# A minibinder for an Enterobacteriaceae prophage protein

A phenylalanine sits midway along a glutamine-rich strand at the binding site of this target, a prophage protein from Enterobacteriaceae. The starting design is a 68-residue minibinder. All structures and outcomes here are computed predictions, untested by experiment.

Target sequence: MSDNSGYSDDQLREAEYRKALSSITTKVLDSFLRAKGVPDECPMCGQSEMVVPQVQFVNQDNGKDIMGRHAHYGEYIKNEDESFNPINYSYHVICKHCGYIMQYNTGVVLSWYLREKNSNV

Starting binder: HIDPDELTIEEAMRLFSAEGYDTDYYIKDGKYILVLTDRETFNTVIITSKEGKVKKELIVDLLKKKRQ

The binder's fourth strand pairs with the target strand around that phenylalanine, F57, through backbone hydrogen bonds to Q54, Q56, V58 and Q60. Each round is compared with the parent sequence, the best design so far. All substitutions are in the binder.

## Round 1: E57H

Binder E57, in the second helix, rests against target K64. With histidine, predicted affinity is essentially unchanged. H57 has no lasting target contact, while binder L58 picks up target I66. The glutamate appears dispensable, and the parent stays.

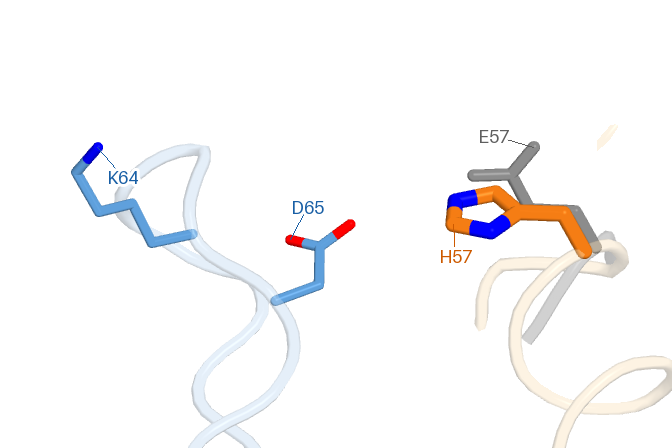
E57H near target K64 and D65, with the old side chain in gray, the new one in orange and target residues in blue. Only one of the repeated predictions is pictured each time, with dashes for its possible hydrogen bonds; the text follows the consensus of the predictions, so the two can differ.

## Round 2: V45A

Binder V45, on the pairing strand, only grazes target Q56 and V58. Alanine is computed to be neutral and is not kept. It still brushes Q56, and there was probably little packing to lose.

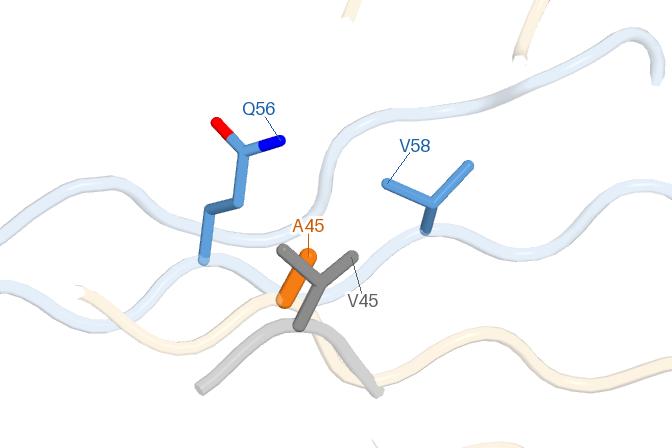
V45A beside target Q56 and V58.

## Round 3: F42L

Binder F42 lies on a nonpolar patch formed by target V51, P53 and I94. Leucine is level with the parent by the score and is not adopted. It reaches the same residues, suggesting that an aromatic ring is optional here.

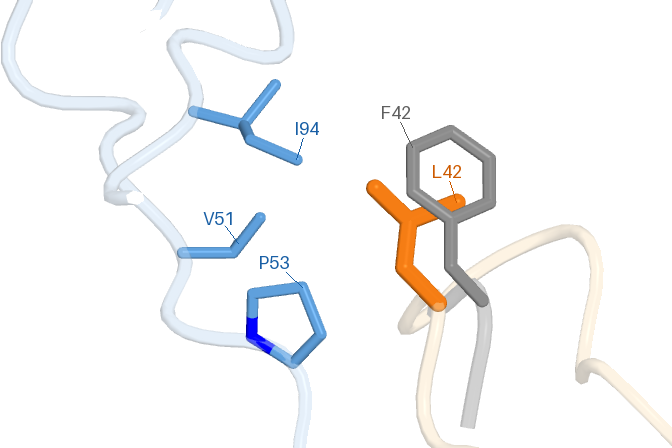
F42L with target V51, P53 and I94.

## Round 4: L62I

Binder L62, in the second helix, lightly touches target Q56. The modelled interaction holds steady with isoleucine, so the parent stands. I62 has no persistent target contact, consistent with a peripheral position.

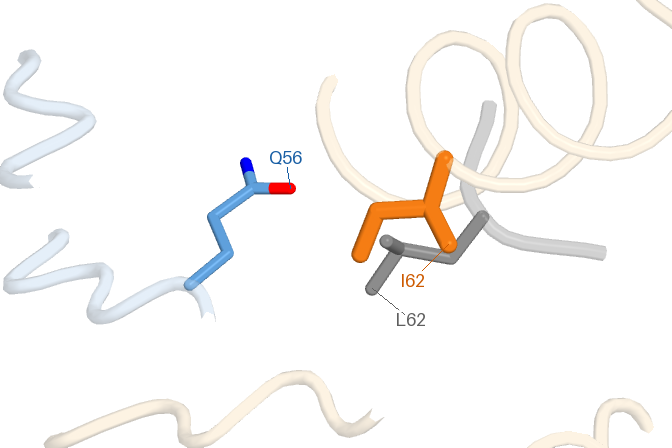
L62I near target Q56.

## Round 5: I46F

Binder I46 makes backbone hydrogen bonds to target Q56 and V58 and packs against F57. Phenylalanine is expected to enhance affinity, and it enters the parent sequence. F46 keeps those contacts and adds target V55. The larger ring probably covers this hydrophobic face of the strand more fully.

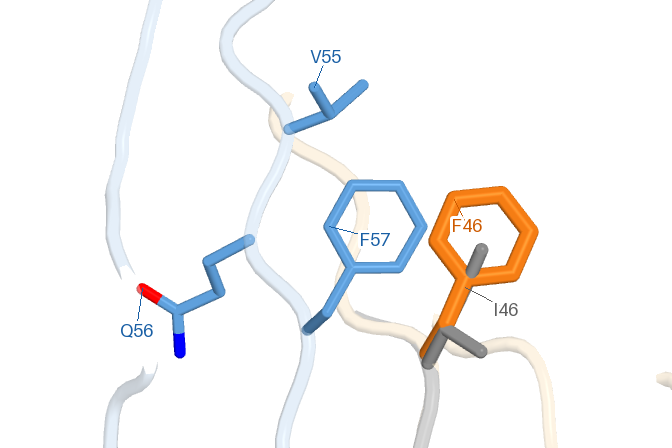
I46F with target V55, Q56 and F57.

## Round 6: R39T

Binder R39, in the loop before the pairing strand, has only a glancing contact with target K96. Threonine brings no predicted gain or loss and is left out. The contact stays marginal, so removing a positive charge here seems to matter little.

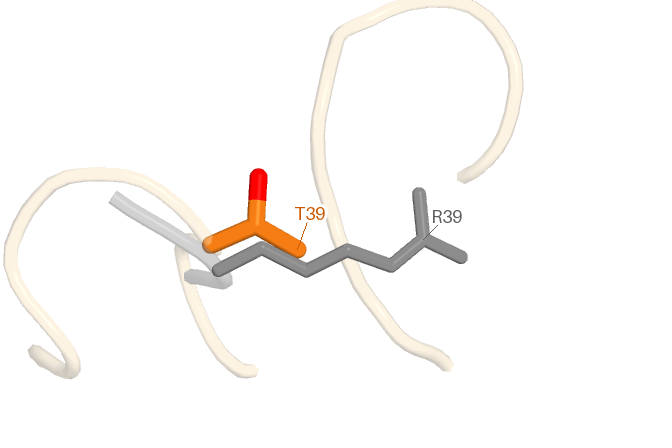
R39T, with no target residue close enough to draw.

## Round 7: T44F

Binder T44 pairs through its backbone with target Q54 and Q56. Phenylalanine leaves predicted affinity about where it was, and the parent is retained. F44 preserves the pairing and also packs against target P53, V55 and H72. Why this extra packing brings no benefit is unclear.

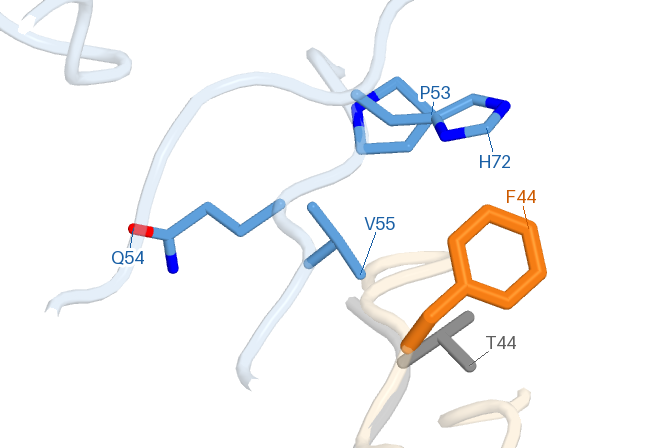
T44F with target P53, Q54, V55 and H72.

## Round 8: N43T

Binder N43 leans on target Q54 and hydrogen-bonds to its backbone. With threonine the modelled interaction gets much stronger, and this design becomes the parent.

T43 hydrogen-bonds to Q54 and packs against both Q54 and target R69. Binder F42 gains a backbone hydrogen bond with Q54, although binder F46 loses its contact with V55. Threonine is beta-branched and suits strands better than asparagine does, which may help extend the pairing.

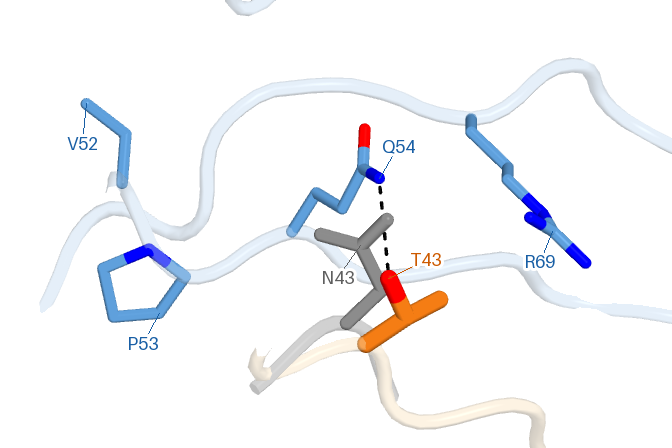
N43T with target V52, P53, Q54 and R69.

## Round 9: E40R

Binder E40, in a loop, forms a salt bridge and a backbone hydrogen bond with target K96. Reversing the charge is computed to make little difference, so the parent stays. R40 keeps only the hydrogen bond, implying that the salt bridge contributes little.

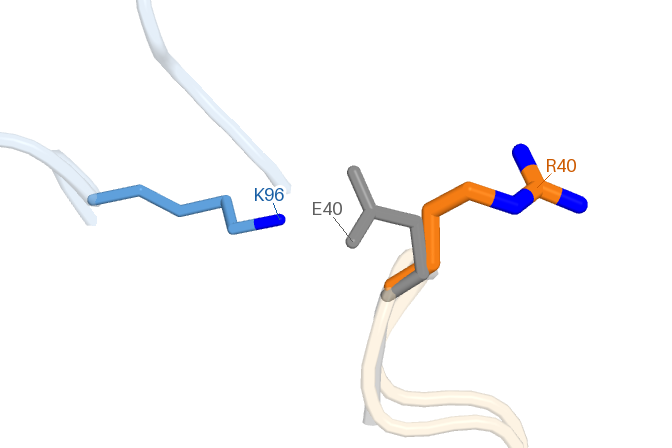
E40R beside target K96.

## Round 10: D5N + E40R + T44F

Binder D5 is a loop residue with no regular target contact, E40 engages target K96, and T44 pairs with target Q54 and Q56. The combination is superior by the score, and all three substitutions are carried forward.

N5 stays out of the interface, R40 keeps the backbone bond without the salt bridge, and F44 keeps the pairing without the extra packing seen in round 7. These contacts do not explain the predicted gain, and no single substitution can be credited. E40R and T44F were each neutral alone, the latter on an earlier parent, and D5N is untested alone.

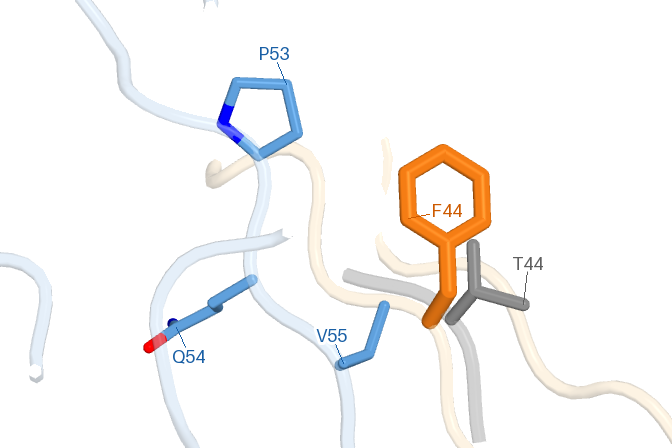
T44F, one of this round's substitutions, with target P53, Q54 and V55.

## Round 11: T43S

Binder T43 hydrogen-bonds to target Q54 and packs against Q54 and R69. Serine is expected to reduce affinity, so threonine stays. S43 still bonds to Q54 but no longer reaches R69. Further along, binder V45 loses its packing on target Q56, and binder T48 its backbone bond to target Q60. A hydroxyl alone seems insufficient; threonine's methyl group probably supplies packing and steadies the strand.

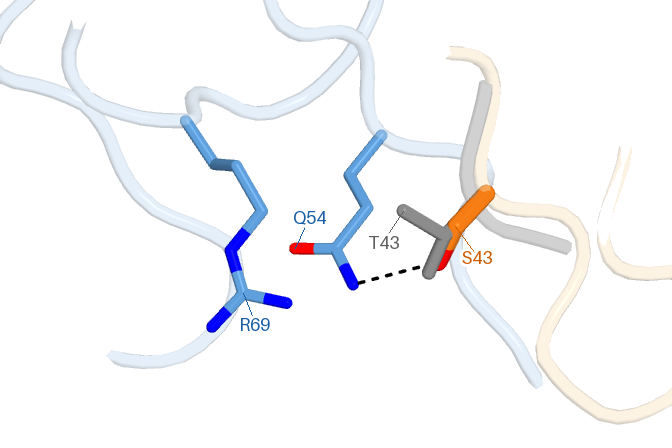
T43S with target Q54 and R69.

## Round 12: L58V

Binder L58, in the second helix, packs against target V58 and Q60. Valine yields no appreciable change in predicted affinity and is not retained. It keeps target V58 and trades Q60 for I66, apparently an even exchange.

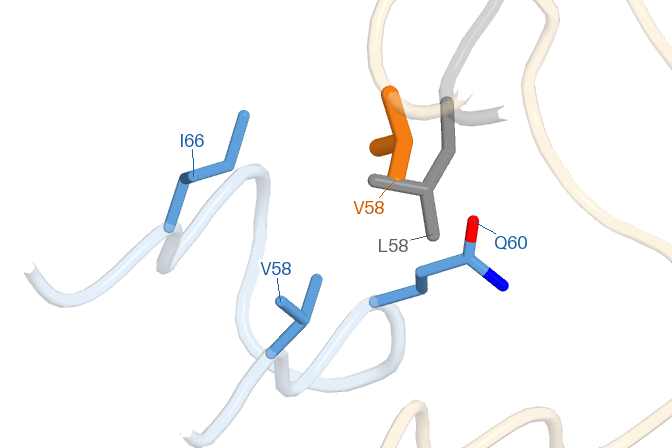
L58V with target V58, Q60 and I66.

## Round 13: L62P

In the current parent, binder L62 just skims target Q56 and R69. Proline is computed to be unfavorable and is discarded. P62 only grazes target I66. Since isoleucine was tolerated without steady contact, the likelier cause is disruption of the helix, as proline lacks the amide hydrogen that helical bonding uses.

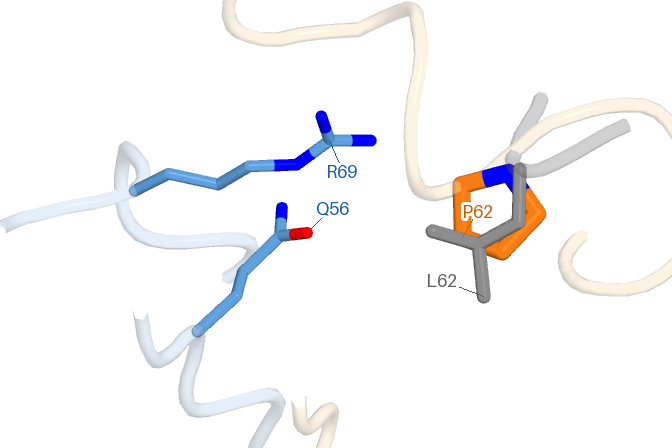
L62P near target Q56 and R69.

## Round 14: F42D

Binder F42 now packs against target V51, P53, I94 and K96, and its backbone bonds to Q54. Aspartate produces a large predicted loss, and the parent stands.

D42 keeps the backbone bond and forms a salt bridge with K96, but the packing disappears. So do the backbone bonds from binder R40 to target K96 and from binder T48 to target Q60. Together with the neutral leucine result, this suggests that the patch needs hydrophobic cover, which a salt bridge cannot replace.

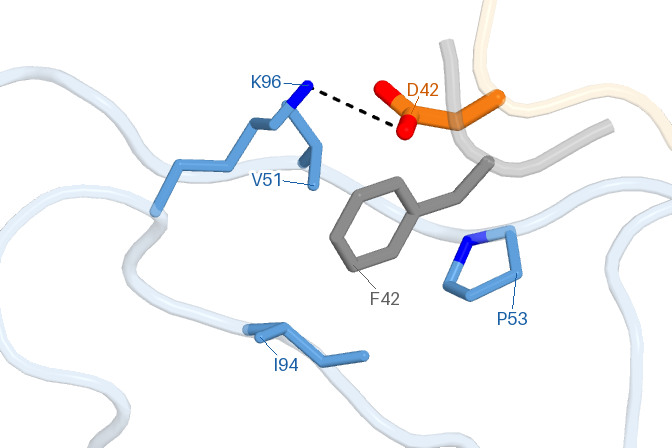
F42D with target V51, P53, I94 and K96.

## Round 15: F46I

Binder F46 packs against target F57 and pairs with Q56 and V58. Restoring isoleucine makes the modelled interaction weaker, so phenylalanine remains. I46 has the same partners, but binder V45 loses its packing on Q56. This parent already lacks F46's contact with target V55, so the ring's advantage may lie in a better fit against F57.

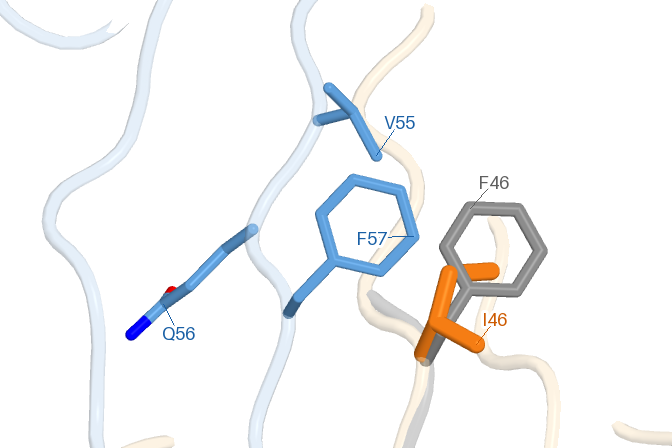
F46I with target V55, Q56 and F57.

## Round 16: R39H

Binder R39 is still at the fringe of target K96. Histidine is neither superior nor inferior by the score and is not kept. Its contact is equally faint, again suggesting a permissive position.

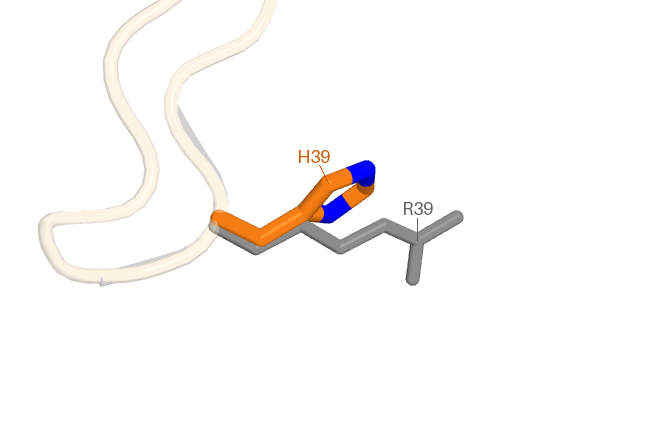
R39H, with no target residue near enough to be shown.

## The final design

The best design comes from round 10 and carries D5N + E40R + N43T + T44F + I46F. It is far superior to the start by the score, and its interface is predicted with confidence.

Final binder: HIDPNELTIEEAMRLFSAEGYDTDYYIKDGKYILVLTDRRTFTFVFITSKEGKVKKELIVDLLKKKRQ

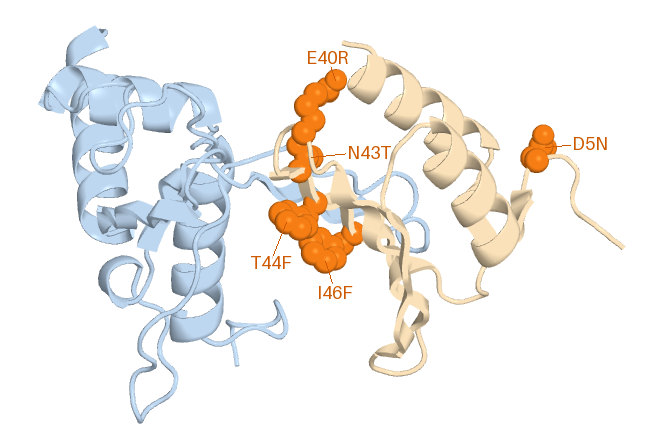
The final complex, with the target in pale blue, the binder in pale orange and side chains that differ from the start as orange spheres.

## What this target wants

The predictions favor a binder strand, positions 42 to 48, whose backbone pairs with target Q54 through Q60, with binder K50, K53 and K55 adding backbone hydrogen bonds around target Q60 and D61.

Three binder side chains stand out. Position 42 calls for a hydrophobic residue, phenylalanine or leucine, over target V51, P53 and I94. Position 43 favors threonine over asparagine or serine, bonding to target Q54 and packing against R69. Position 46 favors phenylalanine over isoleucine against target F57.

Binder positions 39, 40, 44, 45, 57 and 58 tolerate the single substitutions tried, and a salt bridge to target K96 appears unnecessary. The models argue against aspartate on the hydrophobic patch and against proline at position 62 in the binder's second helix.